# Editing a minibinder against an SCP2 domain-containing protein

The target is an SCP2 domain-containing protein from an Acidimicrobiia bacterium.

Target sequence: MVRFLSPEWVAAATDALQSAGVTTDGGPPLVIQQVVEHPDGIRSTYRIRLDADGAEALGGFSGDATVVYRQSYEVASGIAGGELDAHVEFLMGRVVVSGDTKALVGHRAALERLSTALTGLREITDF

Starting binder sequence: SKYANIAYLLVFYFPEDKFEGMGREEIEKELRDYLDEKVPELSEEQKDEIIEYTADVIEELRQ

Modelled complex:
């Protein structure tokens, strides 16, 4: 078991993405930044980078991410654990998205495979 | 508006061919039915804004 958002969890996310063979399928590179705010005000940051050759998860913040997702720990853990619907959470404003959201539409198939691969982490994650 | 970013993400979550062949009025009905089901807590004004921006994006992507 690995703690959600820990360096070990980020490494496991990379393993899951690589095992599933997630790529942009020849499309342009994409960087998805996650910013998770904890109740004590501490922020956990990680990003997923994908290109034609593969995908990886990296700890930290990149100023050049394609899109940035911001959410509380409760929301992030609820979505990752399957207790909350990501669609509902962003419609209700509990997930705030900024950046080039139009670029995501062009990567629909790759993002679906990314999401599926990361769902498998749920079984090994301690929330 | 925050709803402009929501519009692109909302289109992303539907099947790619969901709105194929629909006119504007049909698209807006589908979106309202979805919002009424998934987020009944939103006001009618908020839903109207989301629908307007999302339908604009759907029509833009068809061009």
């Amino acid at each position: 078991m690995v703690r959600f958002l820990s360096p070990e969890w980020v490494a496991a996310a990379t393993d899951a993405l690589q095992s599933a063979g997630v790529t942009t399928d020849g499309g342009p590179p994409l960087v998805i930044q996650q910013v998770v705010e904890h109740p004590d005000g501490i922020r956990s940051t990680y990003r997923i980078r994908l290109d034609a050759d593969g995908a990886e998860a990296l700890g930290g913040f990149s100023g050049d991410a394609t899109v940035v997702y911001r959410q509380s720990y409760e929301v992030a853990s609820g979505i990752a654990g399957g207790e909350l619907d990501a669609h509902v959470e962003f419609l209700m404003g509990r997930v705030v998205v900024s950046g080039d959201t139009k670029a995501l539409v062009g990567h629909r198939a790759a993002l679906e495979r990314l999401s599926t691969a990361l769902t498998g982490l749920r079984e090994i994650t301690d929330f | 508006s925050k709803y402009a970013n929501i519009a692109y993400l909302l289109v992303f979550y539907f099947p790619e061919d969901k709105f194929e062949g629909m006119g504007r009025e049909e698209i807006e009905k589908e979106l309202r039915d979805y919002l009424d089901e998934k987020v009944p807590e939103l006001s009618e004004e908020q839903k109207d804004e989301i629908i307007e921006y999302t339908a604009d994006v759907i029509e833009e992507l068809r061009q």

Every structure and binding outcome described here comes from computation, not from experiment.

## Mutant 1: I6Y/L35F

The starting design is the first baseline. Its I6, on helix 1, rests against target F90, and its L35, on helix 2, against target L91. Making both aromatic is predicted to be harmful, so the baseline stays.

Y6 and F35 keep the same partners, and the backbone of binder N5 gains a hydrogen bond to target T101. The larger rings may fit less comfortably, but the contacts alone do not explain the decline.

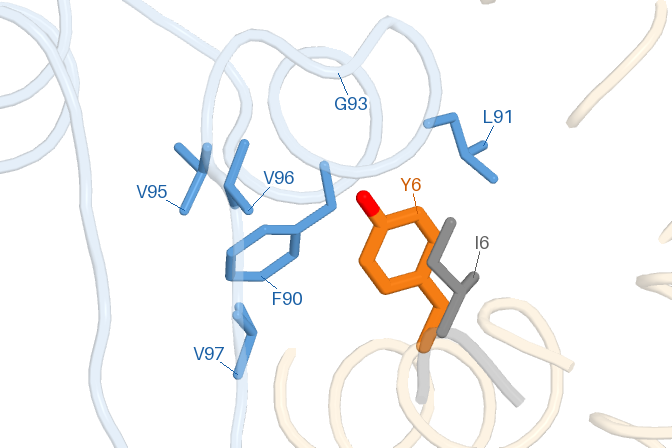
I6Y near target F90, L91 and V97, with the old side chain in gray, the new one in orange and target residues in blue. The close-ups each come from a single predicted structure, whose polar contacts are dashed; a bond that most other predictions lack is treated as absent in the text.

## Mutant 2: N5D/Y8L/L61I

Binder N5 hydrogen-bonds to target T101 and the V97 backbone. Binder Y8 lies against target T101 and K102, while L61 only grazes target V105. The calculation strongly disfavors this mutant.

D5 keeps the T101 bond but loses the one to V97, plausibly because aspartate lacks asparagine's side-chain hydrogen donor. L8 adds contact with V105, and I61 changes little. The salt bridges from binder K38 to target D85 and binder E60 to target K102 also disappear, so several polar losses may add up.

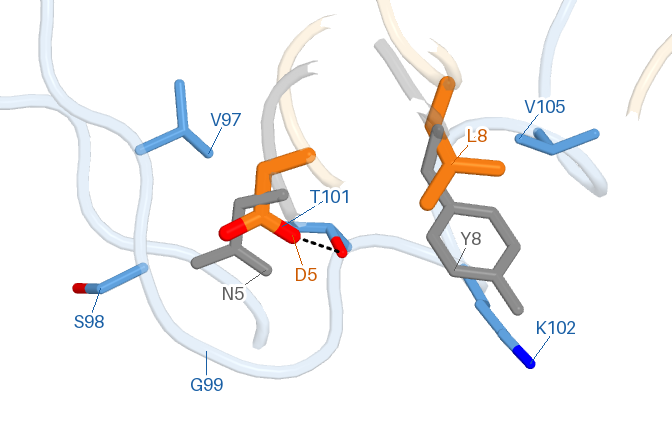
N5D/Y8L beside target V97, T101, K102 and V105.

## Mutant 3: L9M/L35P

Binder L9 nestles against target F90 and V97, and L35 meets target L91. With methionine and proline in their places, the design is far inferior by the score.

M9 trades V97 for target L104, P35 has no lasting target contact, and binder K38 loses its salt bridge. Proline cannot donate a backbone hydrogen bond, so a disturbed helix 2 is a reasonable suspect, although neither edit is tested alone.

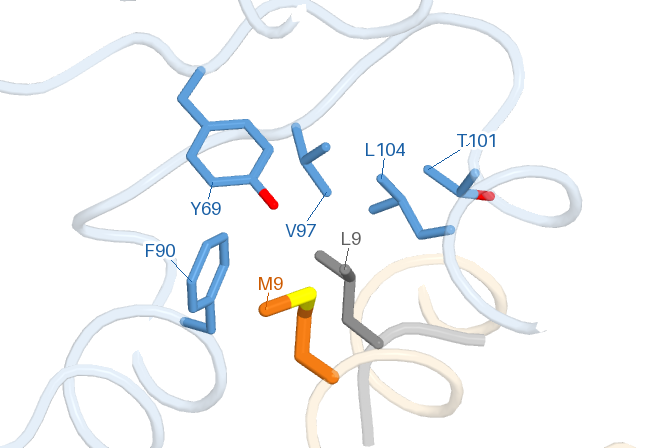
L9M among target F90, V97 and L104.

## Mutant 4: L9V/E59L

Binder L9, beside target F90 and V97, shrinks to valine, while E59, which has no stable target partner, becomes leucine. The pair is predicted to be neutral and is not carried forward.

V9 retains both partners and adds target T101. Binder K38 gains contact with target V88, but E60 loses its salt bridge. The site seems to accept a shorter branched side chain, with gains and losses perhaps cancelling.

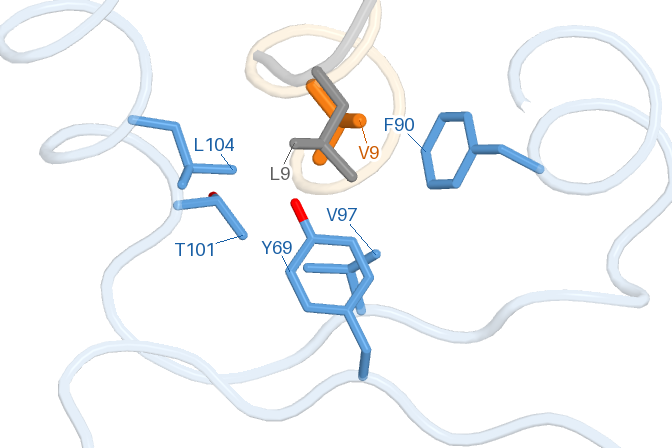
L9V with target F90, V97 and T101.

## Mutant 5: N5K/L42V

Lysine replaces binder N5, the hydrogen-bond partner of target V97 and T101, and valine replaces L42, a loop residue touching target M92. The result is predicted to be deleterious.

K5 merely brushes target S98, G99 and T101, and V42 hardly reaches M92. Both positions loosen their hold, so either could account for the loss.

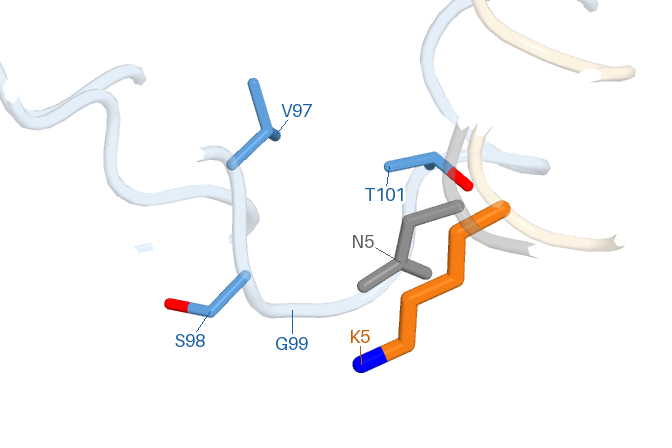
N5K alongside target V97, S98, G99 and T101.

## Mutant 6: Y8N/L9D

Binder Y8 covers target T101 and K102, and its neighbor L9 covers target F90 and V97. Swapping them for asparagine and aspartate is heavily disfavored by the calculation.

No reliable bound arrangement emerges, leaving no new contacts to interpret. A likely difficulty is that aspartate would have to shed water to sit against nonpolar side chains, though losing the tyrosine ring may contribute too.

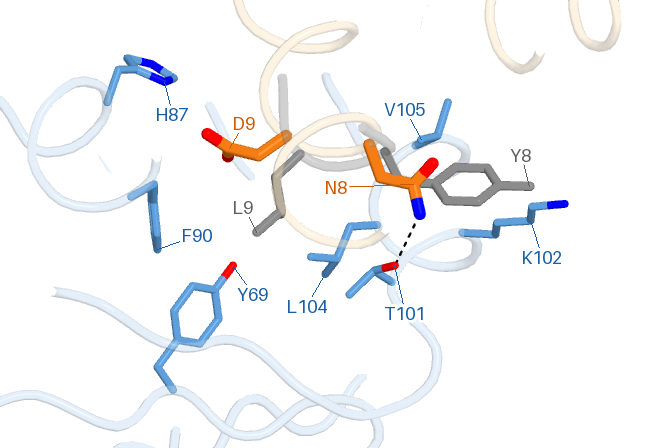
Y8N/L9D with target F90, T101, K102 and L104.

## Mutant 7: E41F/I50D/E60Y

Binder E41 touches target M92 from a loop. On helix 3, I50 touches target L91 and E60 forms a salt bridge with target K102. Replacing all three gives a design that is inferior by the score.

Neither F41 nor D50 holds a target contact, and Y60 only skims K102. The mutant appears to surrender both packing and charge pairing with nothing in return.

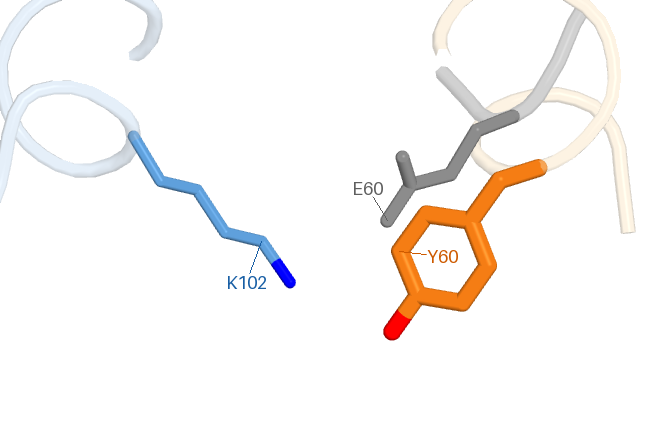
E60Y next to target K102.

## Mutant 8: Y8F/L10F

Binder Y8, against target T101 and K102, loses its hydroxyl, and L10, at the fringe of target F90 and L91, gains a ring. Together the edits are predicted to be harmful.

F8 adds target V105 and F10 settles onto L91. However, binder N5 loses its bond to target V97 and its packing with T101, and the K38 salt bridge breaks. Extra nonpolar contact may come at the price of shifting the binder.

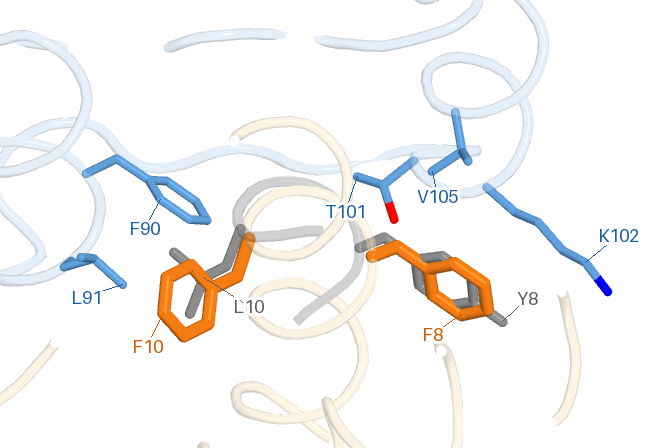
Y8F/L10F facing target F90, L91, T101, K102 and V105.

## Mutant 9: K38N/L42F

Binder K38 pairs with the negative charge of target D85, and L42 leans on target M92. The calculation disfavors asparagine and phenylalanine here.

N38 touches target V88 but cannot form a salt bridge, F42 moves to target L91, and binder V39 loses V88. The missing charge pair and the rearranged loop packing are both plausible causes.

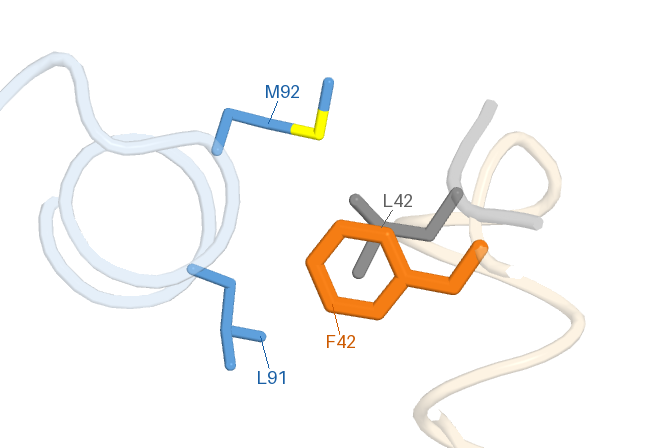
L42F near target L91 and M92.

## Mutant 10: Y8L/L10V

Both binder side chains get smaller: Y8, which contacts target T101 and K102, and L10, which lightly brushes target F90 and L91. By the score, the mutant is inferior, and the starting design remains the baseline.

L8 adds target V105, V10 only grazes L91, and binder E60 loses its salt bridge. Both mutants containing Y8L lose that bridge, hinting that the ring helps position K102, though other edits accompany it each time.

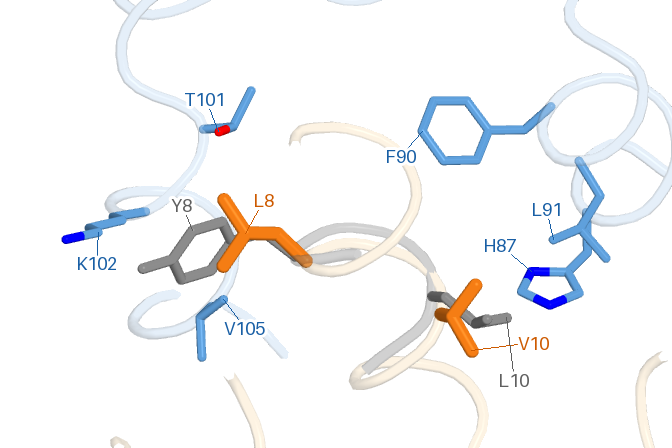
Y8L/L10V with target F90, L91, T101, K102 and V105.

## Mutant 11: L9V/Q46R

Valine again replaces binder L9 beside target F90 and V97, now with arginine at Q46, a helix 3 position without a persistent target contact. This combination is predicted to be beneficial and becomes the baseline.

V9 adds target T101, binder V11 gains target V105, and the E60 salt bridge is lost. Since L9V/E59L is neutral, the partner edit seems to matter, but R46 makes no lasting contact that would explain why.

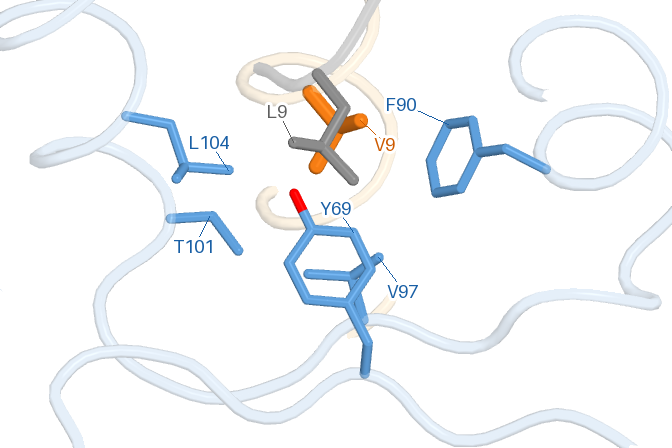
L9V surrounded by target F90, V97, T101 and L104.

## Mutant 12: V9I/Y34F

In the new baseline, binder V9 contacts target F90, V97 and T101, while Y34 just reaches target H87 and L91. Adding a carbon to the first and removing the hydroxyl from the second is disfavored by the calculation.

I9 loses T101, and F34 skims only L91. Binder V11 and Y13 lose target V105 and F90, respectively, although the E60 salt bridge returns. Helix 1 may be seated differently.

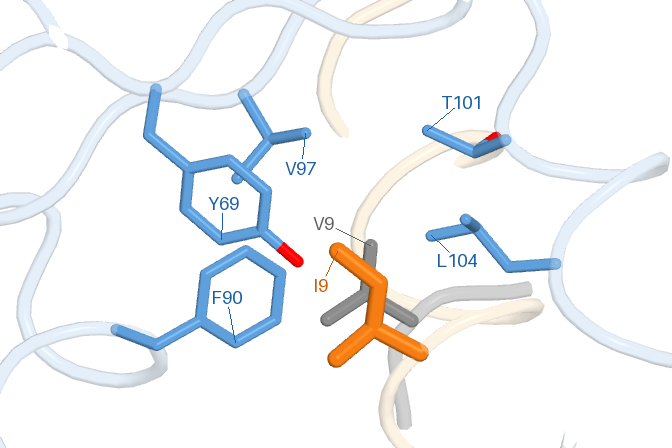
V9I beside target F90, V97 and T101.

## Mutant 13: N5T/E41I/L61M

Binder N5 hydrogen-bonds to target V97 and T101, E41 lies against target M92, and L61 grazes target K102 and V105. The three edits are predicted to be harmless but bring no clear gain, so the baseline is unchanged.

T5 touches T101 without the hydrogen bonds, I41 keeps M92, and M61 closes onto V105, while binder L10 loses target L91. The methionine's packing may offset the losses.

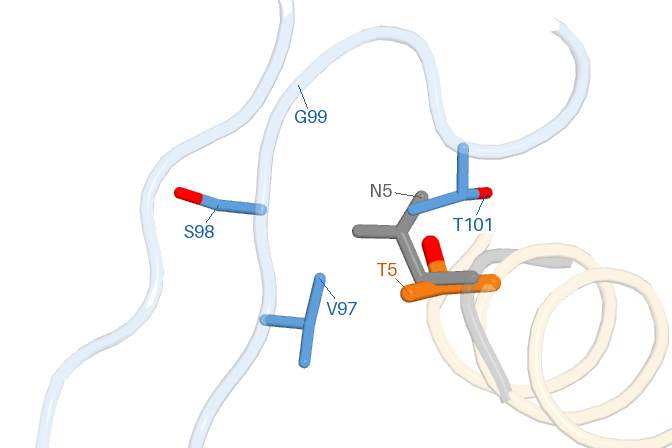
N5T near target V97, S98, G99 and T101.

## Mutant 14: E16R/L42R

Two binder loop residues become arginine: E16, at the edge of target R108, and L42, against target M92. The pair is predicted to be deleterious.

R42 keeps M92 and hydrogen-bonds to the backbone of target L91 and M92, yet binder V11 and Y13 lose target V105 and F90. R16 puts a positive charge near R108, which may be repulsive. New hydrogen bonds need not improve the interface as a whole.

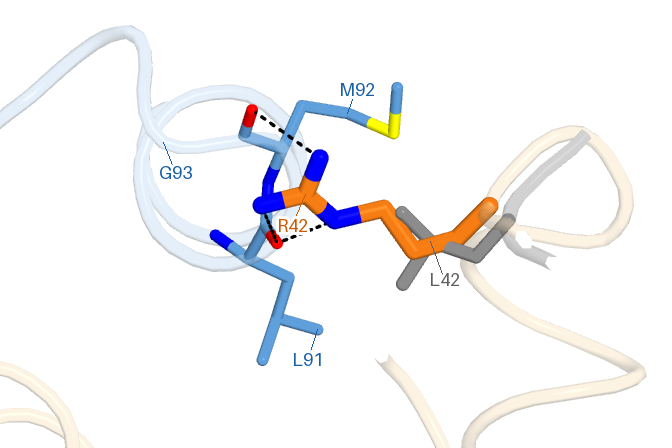
L42R with target L91, M92 and G93.

## Mutant 15: N5G/F12K/E16N

Binder F12 spreads across target L104, V105, R108 and L111, and its backbone hydrogen-bonds to R108. Binder N5 bonds to target V97 and T101, and E16 skirts R108. The edited design is inferior by the score.

K12 keeps the backbone bond but packs only with L111, G5 loses the hydrogen bonds, and N16 stays peripheral. Thinner contact along helix 1 is a likely cause, and glycine may also weaken the helix.

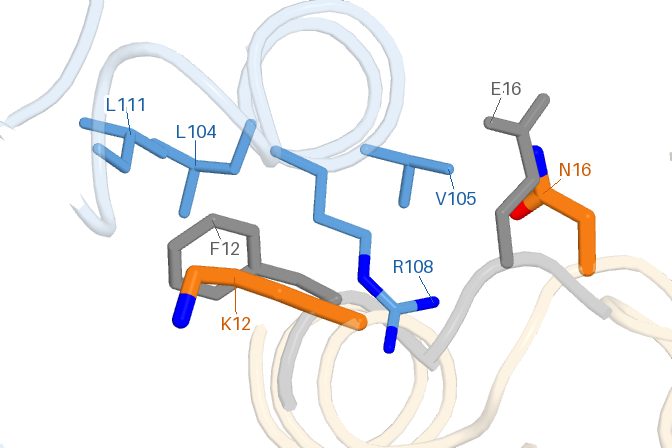
F12K/E16N opposite target L104, V105, R108 and L111.

## Mutant 16: N5E/V9I/F12R

These edits run along binder helix 1. N5 bonds to target V97 and T101, V9 meets those two and target F90, and F12 covers target L104, V105, R108 and L111. The calculation neither favors nor disfavors the mutant, and it is not kept.

E5 hydrogen-bonds to the backbone of target G99 and, through its own backbone, to T101. I9 keeps valine's partners, and R12 keeps all of phenylalanine's except V105. The new bonds and a restored E60 salt bridge may balance the packing lost there and at binder V11 and Y13.

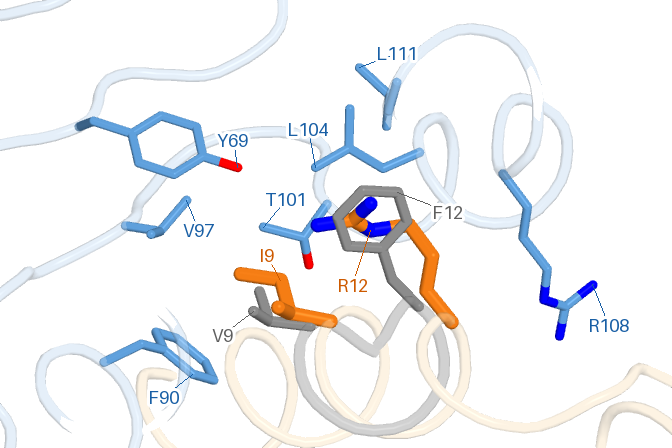
V9I/F12R with target F90, V97, L104, R108 and L111.

## Mutant 17: I6W/Y8D

Tryptophan replaces binder I6 against target F90, and aspartate replaces Y8 against target T101 and K102. This pairing is predicted to be harmful.

W6 stays on F90, while D8 hydrogen-bonds to T101 and the K102 backbone and forms a salt bridge with K102. However, binder N5 loses its bond to target V97, and F12 loses target V105 and its bond to R108. The new polar contacts may not repay those losses and the cost of stripping water from aspartate.

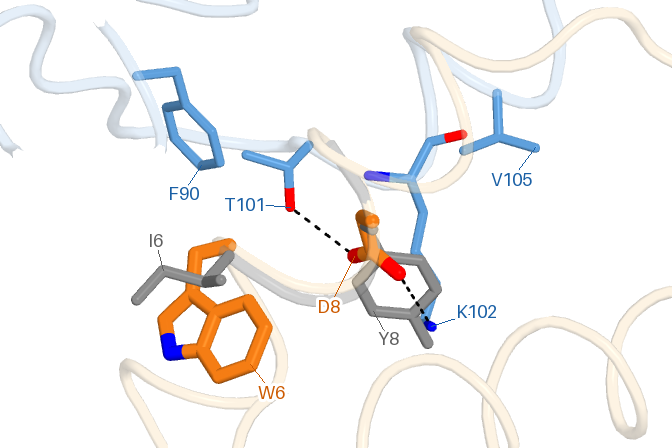
I6W/Y8D near target F90, T101, K102 and V105.

## Mutant 18: V11I/F12A/F14L

Binder V11, F12 and F14 all hydrogen-bond to target R108 through their backbones. V11 also touches target V105, and the F12 ring spans target L104, V105, R108 and L111. The mutant is superior by the score, and its edits join L9V/Q46R in the baseline.

I11 and L14 keep their backbone bonds, while A12 retains only L104 and V105. Binder Y13 trades target F90 for a hydrogen bond to target Y69, E16 settles against R108, and N5 loses its V97 bond. Less bulk may let the helix sit better, but no single edit can claim the gain.

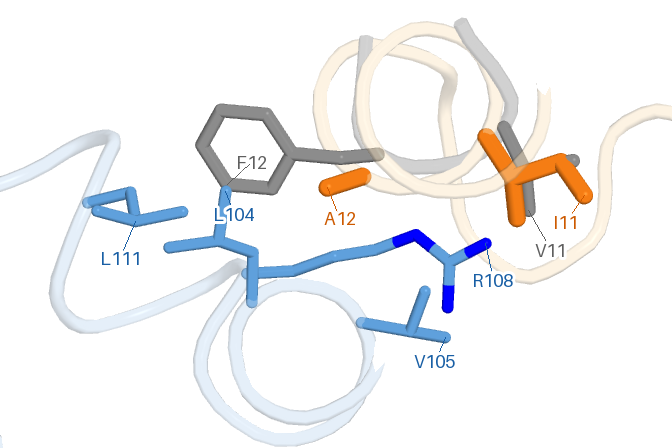
V11I/F12A facing target L104, V105, R108 and L111.

## Mutant 19: Y13L/L42A/E52K

Binder Y13 hydrogen-bonds to target Y69 and rests on target H87, L42 contacts target M92, and E52 has no regular target partner. The calculation favors this mutant, which becomes the baseline.

L13 gives up the hydrogen bond but touches both H87 and target F90, and A42 still reaches M92. Binder K38 now contacts target L91, and R46 hydrogen-bonds to the L91 backbone. Leucine may suit the surface around F90, and alanine may leave room for R46, though these effects are not separated.

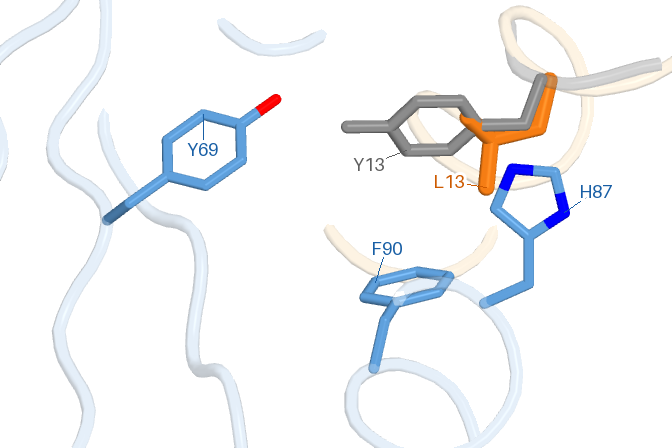
Y13L among target Y69, H87 and F90.

## The resulting design

Mutant 19 is the best overall and is far superior to the starting design by the score, with a confidently predicted interface. It carries L9V/V11I/F12A/Y13L/F14L/L42A/Q46R/E52K.

Final binder sequence: SKYANIAYVLIALLPEDKFEGMGREEIEKELRDYLDEKVPEASEERKDEIIKYTADVIEELRQ

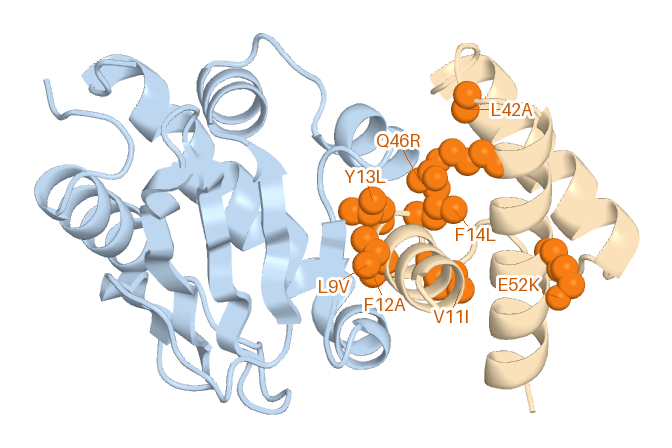
The whole final complex, with the target in pale blue, the binder in pale orange and side chains that differ from the start as orange spheres.

## What this target wants from a binder

The predictions favor modest aliphatic side chains along binder helix 1. I6, V9 and L13 gather around target F90, L10 meets target L91, and I11 and A12 cover target V105, with A12 also reaching L104. Binder Y8 remains aromatic over target T101 and K102, and every mutant replacing it is disfavored. Beyond this helix, binder L35, V39, E41 and A42 cover the patch formed by target V88, L91 and M92.

Around that packing, the favored design has asparagine at position 5 bonded to target T101, lysine at 38 paired with target D85, and arginine at 46 bonded to the target L91 backbone. The backbones of positions 11 and 14 hold target R108, with binder E16 alongside. Position 5 also tolerates threonine or glutamate in the combinations tried, and the E60 salt bridge appears dispensable.

The predictions argue against aspartate at positions 8, 9 or 50, proline in helix 2, and new aromatic rings at 6, 10, 35 or 42. Because edits always come in groups, these preferences are inferences. Overall, the calculations favor side chains that fit together across the interface over simply adding bulk or hydrogen bonds.